The target is a transcription termination factor 2-like protein from Rhipicephalinae, possibly a single domain of it.

Target sequence: MTRRKIKTLLDMLLKVREESNNQDKSVVVSRWTSLLSLVRHHLERRGIPSVTIQGSVPGHQRASYVAKFNEQRGGPTVMLLSLEAGGVGLNLVGGNHMFVLDVHW

Starting minibinder sequence: RRFSPYPIEDIDSDDEDYYPLVVLRRSPDGTATVTLFVIPDDDDDDEPVEVASFEIPGDGMTKEEYAAELRERFGGNSPANAQIPYFLAFAQ

The predicted pose of the binder on its target:
């Protein structure tokens, strides 16, 4: 169940990296911080740089992560974003793809 | 077996056979392509299945207009409507 979501997501993320020559950046959104942690683990094993924004991340650090993600060259290519951290007020102009893993029940 | 975004964890869902995934891709011209997929649960086929796809021009739209367009395209009862604020972070 969760494994299928992660497998499908990773396949899509890897395809994005391949087709864009590592240039495109992706945002992954979930309400489940445990799911985001599993995704981060798999990205780390593959050497794919990422940042995570969730409720425990202080505001100044969130701003730093957003700035790095929005860089045109370099920086993390995946942002993992929890619903509780809020998408309102974030400006993710560096992103090219967004994956919402849990459509509301 | 709970899939509710609310604290209530007792939902028996007919949707346990597949999992929804919404993907947005932004083109350089500001156009956003929104694609709804489902991921089969109990099949040998791991490929996501595209259920719907639509484009939102984005250019010249306020965030309120963009949200209204998403709500119209998702339909009033779609569970995807709860995710609209996150799409707005992307569409400016």
């Amino acid at each position: 169940m969760t494994r299928r979501k992660i497998k499908t997501l990773l396949d899509m993320l890897l395809k994005v990296r391949e087709e864009s020559n590592n240039q495109d950046k992706s945002v992954v959104v979930s309400r489940w911080t445990s799911l985001l942690s599993l995704v981060r683990h798999h990205l780390e094993r593959r050497g794919i740089p990422s940042v995570t924004i969730q409720g425990s991340v202080p505001g100044h650090q969130r701003a730093s992560y957003v700035a790095k993600f929005n860089e045109q060259r370099g920086g993390p290519t995946v942002m993992l974003l929890s619903l509780e951290a809020g998408g309102v007020g974030l400006n993710l102009v560096g992103g090219n793809h967004m994956f919402v893993l849990d459509v509301h029940w | 077996r709970r899939f509710s975004p609310y604290p209530i964890e007792d939902i028996d869902s007919d949707d346990e056979d597949y999992y929804p995934l919404v993907v947005l891709r932004r083109s350089p011209d500001g156009t956003a392509t929104v694609t709804l997929f489902v991921i089969p649960d109990d099949d040998d086929d791991d490929e996501p299945v595209e259920v719907a796809s639509f484009e939102i021009p984005g250019d010249g739209m306020t965030k309120e207009e963009y949200a209204a367009e998403l709500r119209e395209r998702f339909g009033g009862n779609s569970p995807a409507n709860a995710q609209i604020p996150y799409f707005l972070a992307f569409a400016q």

All structures here are computed, and the effect of each swap is inferred from the predicted interface rather than measured.

## Trial 1: Val22

Val22, in the binder's first strand, pairs its backbone with target Val100 and leans on Val103. What does p.Val22Thr do?

It is predicted to boost binding and is carried forward. Thr22 keeps the pairing and adds a hydrogen bond to target Trp105. Threonine branches like valine, so it probably suits the strand while offering a hydroxyl to nearby partners.

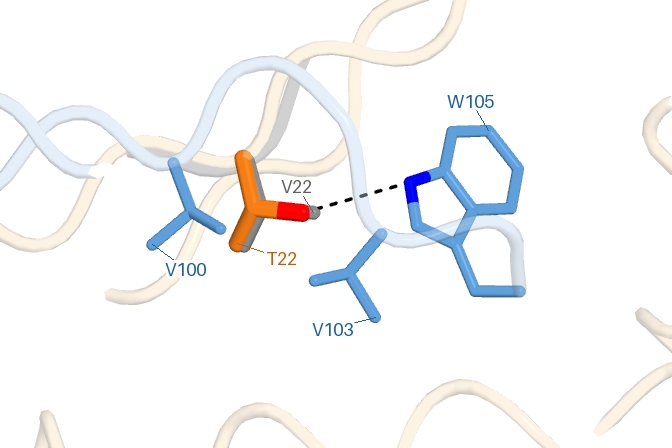
The p.Val22Thr swap near target Val100, Val103 and Trp105, with the old side chain gray, the new one orange and target residues blue. In every panel, a dashed line is a polar contact in that particular model; the text counts only contacts that most of the models share.

## Trial 2: Pro20 and Phe37

Binder Pro20, in the first strand, now rests against target His104 and Trp105, while Phe37, in the second, touches Met12. How does p.Pro20Asn + p.Phe37Tyr fare?

The pair brings a predicted gain and joins the best design so far. The Asn20 backbone hydrogen-bonds to target Lys5, and Tyr37 stays on Met12. Removing proline may let the strand settle more freely, but neither swap can be credited alone.

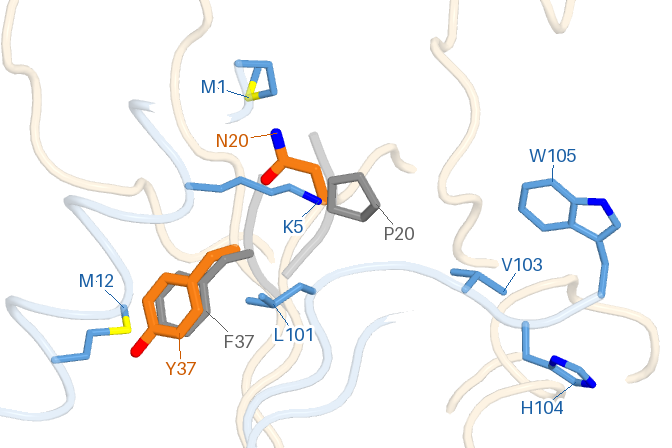
The p.Pro20Asn + p.Phe37Tyr swaps, with target Lys5, Met12, His104 and Trp105.

## Trial 3: Tyr86

Tyr86, in the binder's second helix, contacts target Val29, Leu83, Gly87 and Met98 and hydrogen-bonds to the Leu83 backbone. What follows from p.Tyr86Glu?

Binding is predicted to diminish, so the swap is dropped. The binder moves, and Glu86 reaches only target Gly87. A charged carboxylate is probably a poor substitute for a broad ring on this greasy patch.

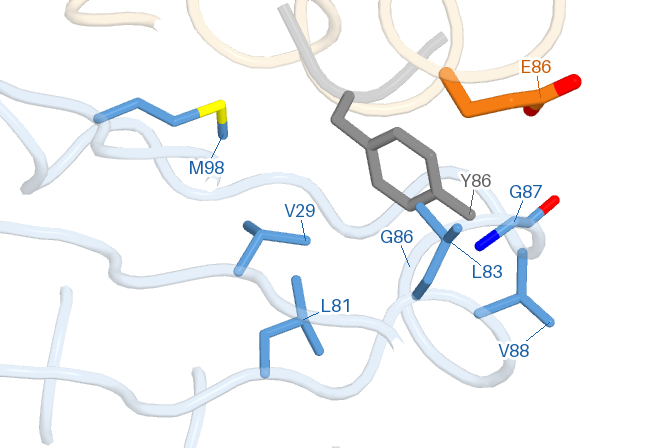
The p.Tyr86Glu swap, with target Val29, Leu83, Gly87 and Met98.

## Trial 4: Tyr19 and Phe87

Binder loop residue Tyr19 touches target Val103, and helix residue Phe87 lies against Met98 and Val100. What is the effect of p.Tyr19Arg + p.Phe87Lys?

The predicted loss is large, and both are discarded. With the binder displaced, Arg19 meets target Met1 and Lys87 finds no stable partner. Losing the ring that covers the target's hydrophobic strand is a likely cause, though Arg19 may contribute.

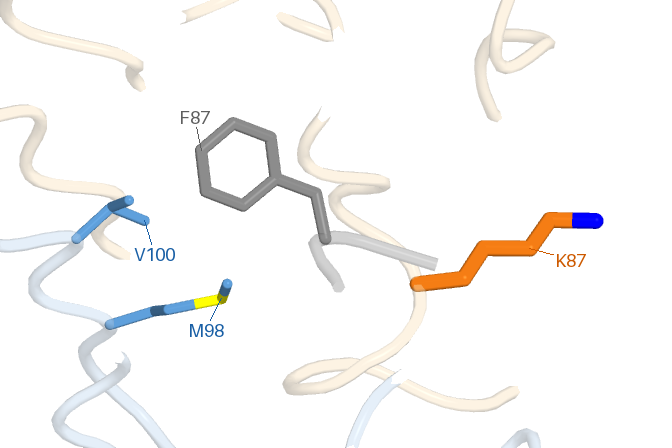
The p.Phe87Lys swap beside target Met98 and Val100.

## Trial 5: Leu21 and Gln83

The binder's strand residue Leu21 nestles against target Met12 and Leu101, and its helix residue Gln83 touches Val100. How does p.Leu21Glu + p.Gln83Glu compare?

This is a far poorer predicted binder and is not kept. The binder shifts, and Glu83 leaves the target's Val100. Glu21 retains leucine's neighbors, but probably pays heavily to shed water among them: touching a residue is not the same as suiting it.

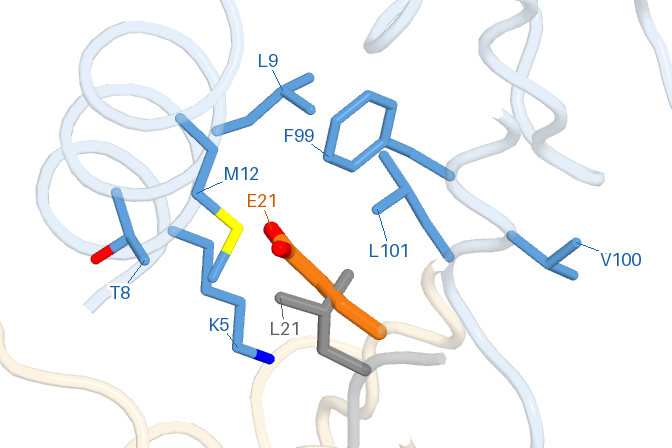
The p.Leu21Glu swap, with target Met12, Phe99 and Leu101.

## Trial 6: Thr22 and Val23

In the binder's first strand, Thr22 pairs with target Val100 and Val23 touches Phe99. What comes of p.Thr22His + p.Val23Ile?

The pair is computed to be strongly unfavorable and is set aside. His22 keeps the pairing and presses on target Val100 and Val103, while Ile23 reaches Met12 as well as Phe99. These added contacts do not explain the result, although larger side chains might crowd the paired strands.

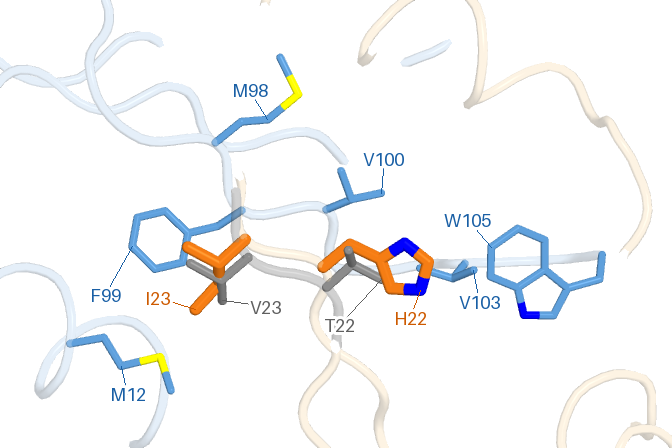
The p.Thr22His + p.Val23Ile swaps, with target Met12, Phe99, Val100 and Val103.

## Trial 7: Ile39 and Asp41

In a binder loop, Ile39 lies along target Arg4, Lys5 and Thr8, and Asp41 grazes Met1 and Arg4. What does p.Ile39Val + p.Asp41Asn change?

Predicted binding stays about level, and the best design so far stands. The binder repositions, with Val39 touching only target Thr8 and Asn41 meeting Lys5. This loop seems able to trade one contact for another.

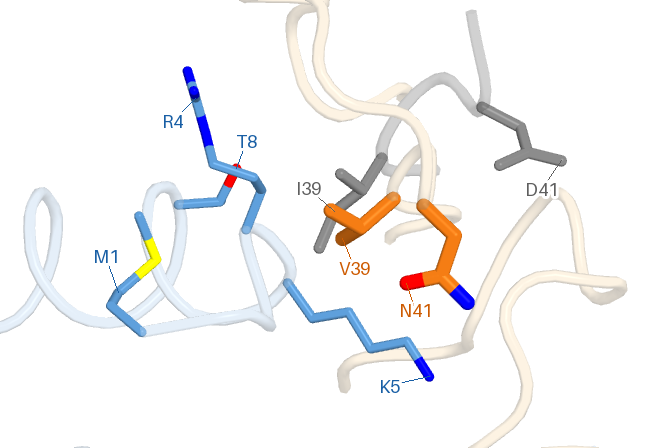
The p.Ile39Val + p.Asp41Asn swaps, with target Met1, Arg4, Lys5 and Thr8.

## Trial 8: Arg26 and Gln92

Binder strand residue Arg26 hydrogen-bonds to the backbone of target Val93 and Gly95 and pairs its own backbone with Asn96. Terminal Gln92 brushes the target's Asn91 and Val93. How does p.Arg26Gln + p.Gln92Asn turn out?

It is predicted to be harmful and is dropped. The binder shifts, Gln26 keeps only the backbone pairing, and Asn92 skims target Val93. Glutamine probably lacks arginine's reach to the carbonyls of that target loop.

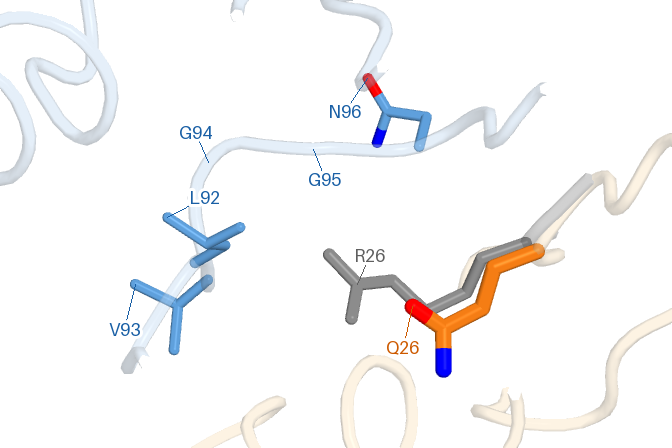
The p.Arg26Gln swap, with target Val93, Gly95 and Asn96.

## Trial 9: Tyr37 and Phe87

Binder Tyr37 touches target Met12, and Phe87 covers Met98 and Val100. What happens with p.Tyr37Phe + p.Phe87Ile?

A large predicted loss rules the pair out. Phe37 still touches target Met12, but Ile87 makes no lasting contact. Position 87 is the likelier cause: as with lysine, removing the ring breaks contact, suggesting that hydrophobicity without size and shape is insufficient.

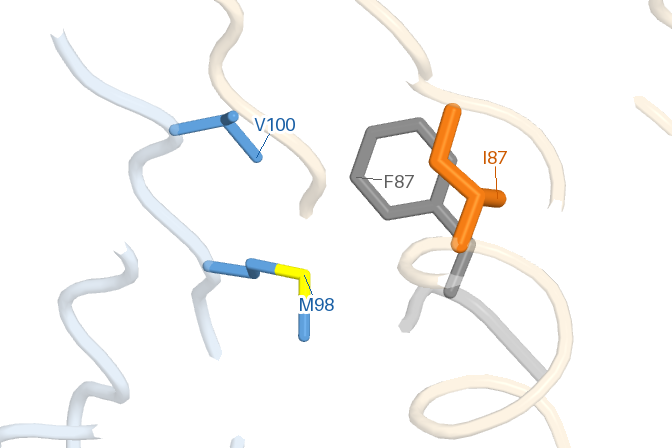
The p.Phe87Ile swap beside target Met98 and Val100.

## Trial 10: Asp15

Binder Asp15 sits in a loop with no consistent target contact. What does p.Asp15Ala do?

It is predicted to be harmless but no help, and is not adopted. Ala15 also stays clear of the target, so the charge here probably matters little.

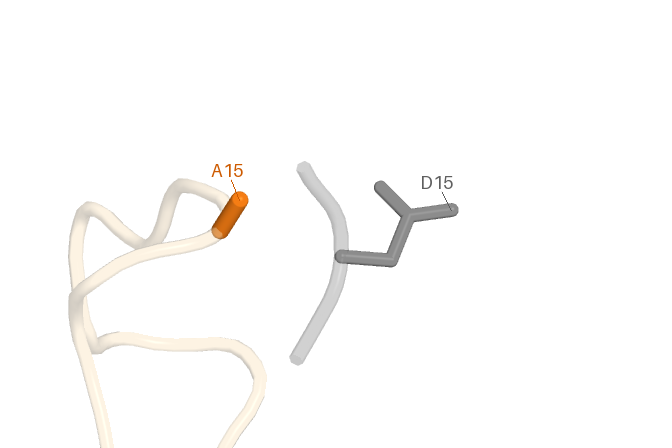
The p.Asp15Ala swap, with the old binder overlaid on the new pose and no target residue close enough to draw.

## Trial 11: Asp12 and Asp42

Among the binder's loop residues, Asp12 has no regular partner, while Asp42 hydrogen-bonds through its backbone to target Arg4. What is the result of p.Asp12Leu + p.Asp42Ser?

Predicted binding is essentially unchanged, as is the best design so far. Leu12 remains off the target and Ser42 keeps the bond, presumably because serine supplies the same backbone.

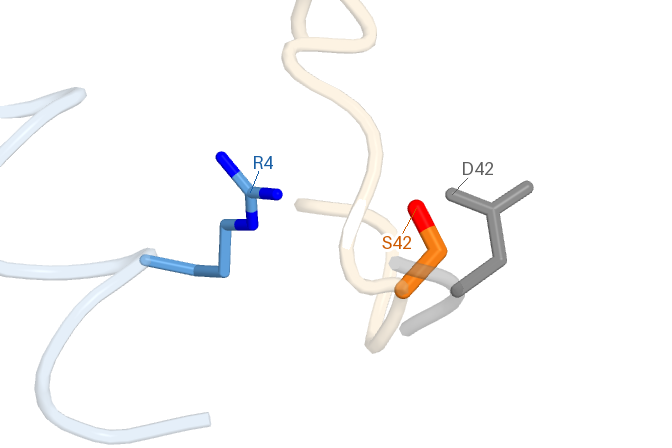
The p.Asp42Ser swap beside target Arg4.

## Trial 12: Ile39 and Asp42

Binder Ile39 contacts target Arg4, Lys5 and Thr8, and the Asp42 backbone bonds to Arg4. How does p.Ile39Val + p.Asp42Glu fare?

The pair is computed to be neutral and is not kept. Val39 holds isoleucine's contacts, while Glu42 only grazes target Arg4. Either branched side chain appears adequate at 39, and the bond from 42 seems dispensable here.

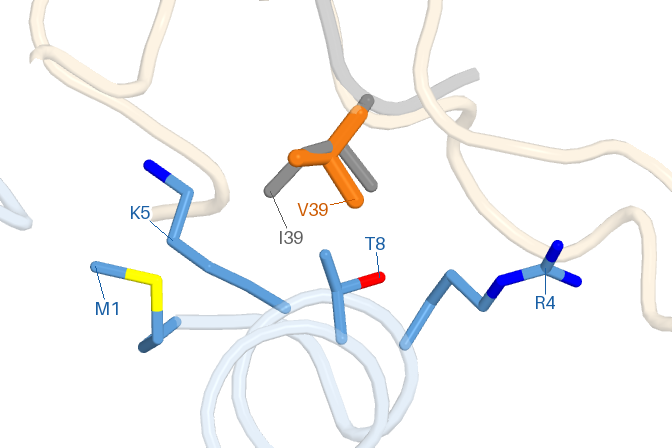
The p.Ile39Val swap, with target Arg4, Lys5 and Thr8.

## Trial 13: Arg26 and Gln83

Binder Arg26 grips the target backbone at Val93 and Gly95, and Gln83 touches Val100. What follows from p.Arg26Glu + p.Gln83Lys?

Binding is predicted to diminish sharply, and both are rejected. The binder docks differently, with Glu26 touching only target Asn96 and Lys83 finding no steady partner. Glutamate cannot donate hydrogen bonds to carbonyls, and neither charge tried at 83 stays on Val100, so both swaps may contribute.

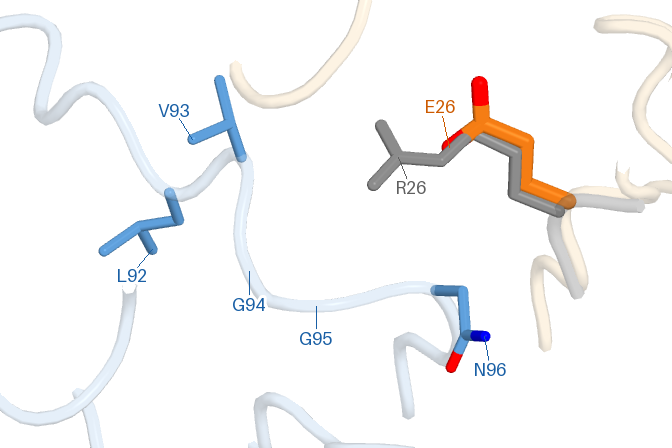
The p.Arg26Glu swap, with target Val93, Gly95 and Asn96.

## Trial 14: Pro85 and Phe90

In the binder's second helix, Pro85 touches target Val88, and Phe90 sits among Val27, Leu92, Gly95, His97 and Met98. What does p.Pro85Met + p.Phe90Leu bring?

It makes a poorer predicted binder and is dropped. The binder slides, Met85 loses contact, and Leu90 lies against the target loop at Asn91, Leu92 and Val93. Leucine probably fills the phenylalanine's pocket less well, though losing proline may also matter.

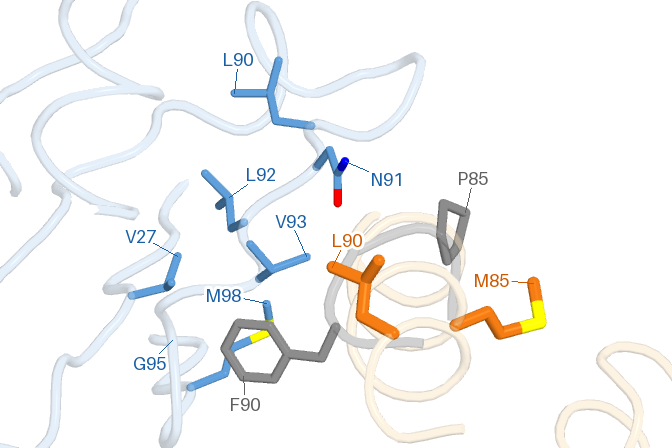
The p.Pro85Met + p.Phe90Leu swaps, with target Val27, Leu92, Val93 and Met98.

## Trial 15: Thr22 and Phe90

Binder Thr22 pairs with target Val100, and Phe90 occupies the pocket between Val27, Leu92 and Met98. What is the effect of p.Thr22Ser + p.Phe90Tyr?

The pair is computed to be unfavorable and is not retained. Ser22 keeps the pairing, but the binder moves and Tyr90 has no stable target contact. The pocket may not accommodate a hydroxyl, and serine's weaker preference for strands could add to the cost.

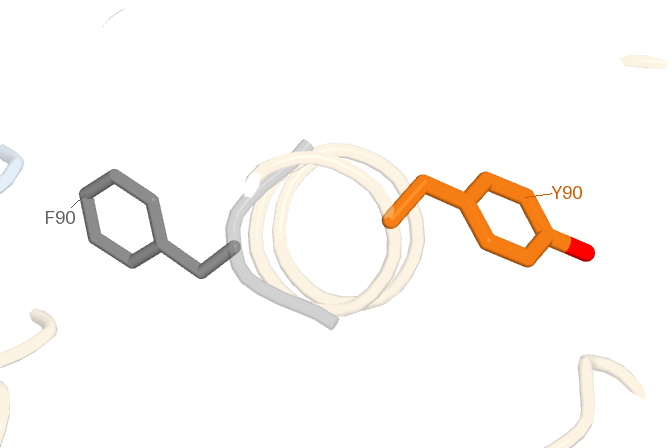
The p.Phe90Tyr swap, with the old binder overlaid on the new pose and no target residue close enough to draw.

## Trial 16: Glu16 and Pro48

In the binder's loops, Glu16 has no settled target contact, and Pro48 rests on target Thr8 and Met12. What comes of p.Glu16Pro + p.Pro48Val?

The pair is predicted to be helpful and enters the best design so far. Pro16 stays off the target, and Val48 just brushes its Arg4 and Thr8, which hardly explains the gain. However, binder Pro40 now meets target Arg4, and Asp42 hydrogen-bonds to the backbone of Thr2 and Arg3. The loop may sit better against the start of that target helix.

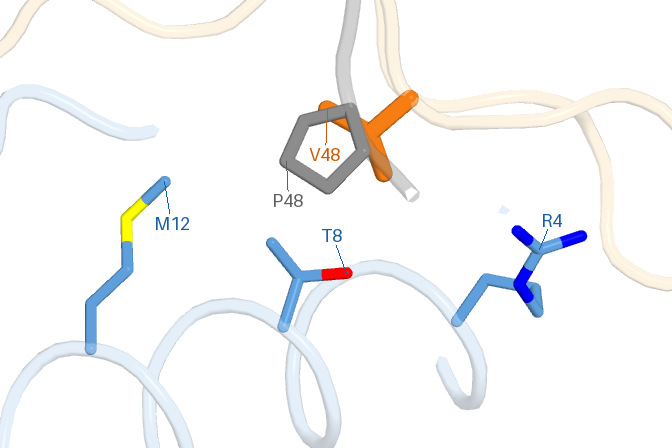
The p.Pro48Val swap, with target Arg4, Thr8 and Met12.

## Trial 17: Tyr86

Binder Tyr86 now contacts target Leu83, Gly87, Val88 and Met98. What does p.Tyr86Glu do in this setting?

It again gives a predicted loss and is dropped. Glu86 holds no target contact, and binder Ala89 loses its backbone bond to target Leu92. The ring probably helps seat this whole stretch of helix.

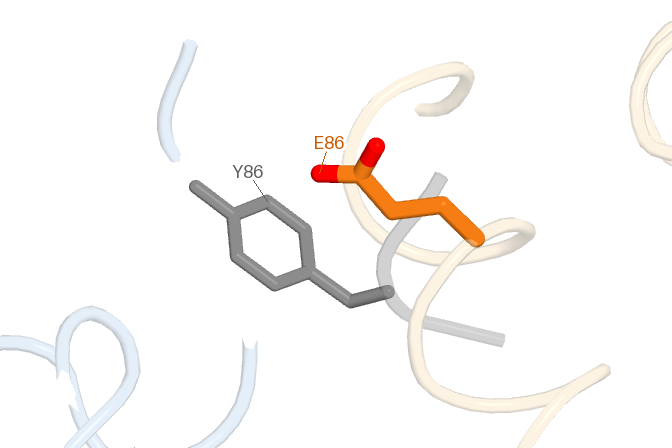
The p.Tyr86Glu swap, with the old binder overlaid on the new pose and no target residue close enough to draw.

## The resulting design

The best design overall comes from trial 16 and carries p.Glu16Pro + p.Pro20Asn + p.Val22Thr + p.Phe37Tyr + p.Pro48Val. It is a far better predicted binder than the start, with a confidently modelled interface.

Final sequence: RRFSPYPIEDIDSDDPDYYNLTVLRRSPDGTATVTLYVIPDDDDDDEVVEVASFEIPGDGMTKEEYAAELRERFGGNSPANAQIPYFLAFAQ

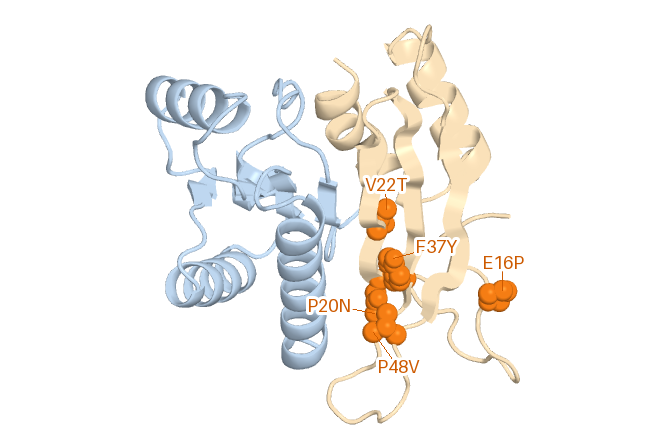
The whole final complex, with the target pale blue, the binder pale orange and side chains that differ from the start as orange spheres.

The predictions favor a binder strand whose backbone at 22, 24 and 26 pairs with target Val100, Met98 and Asn96. Along it, they favor hydrophobic Leu21 against the target's Met12 and Leu101, compact Thr22 and Val23, and Arg26 reaching the target backbone at Val93 and Gly95.

They also favor aromatic rings on the binder's second helix: Tyr86 by target Leu83 and Met98, Phe87 over Met98 and Val100, and Phe90 between Val27, Leu92 and Met98. The binder's loops appear more forgiving at 12, 15, 39, 41 and 42.

The predictions argue against charges at binder positions 21, 83, 86 and 87, added bulk at 22 and 23, and replacing Arg26, Phe87 or Phe90, even with similar residues. Of these cautions, only the one at 86 rests on a swap tried alone; the others are inferred from pairs.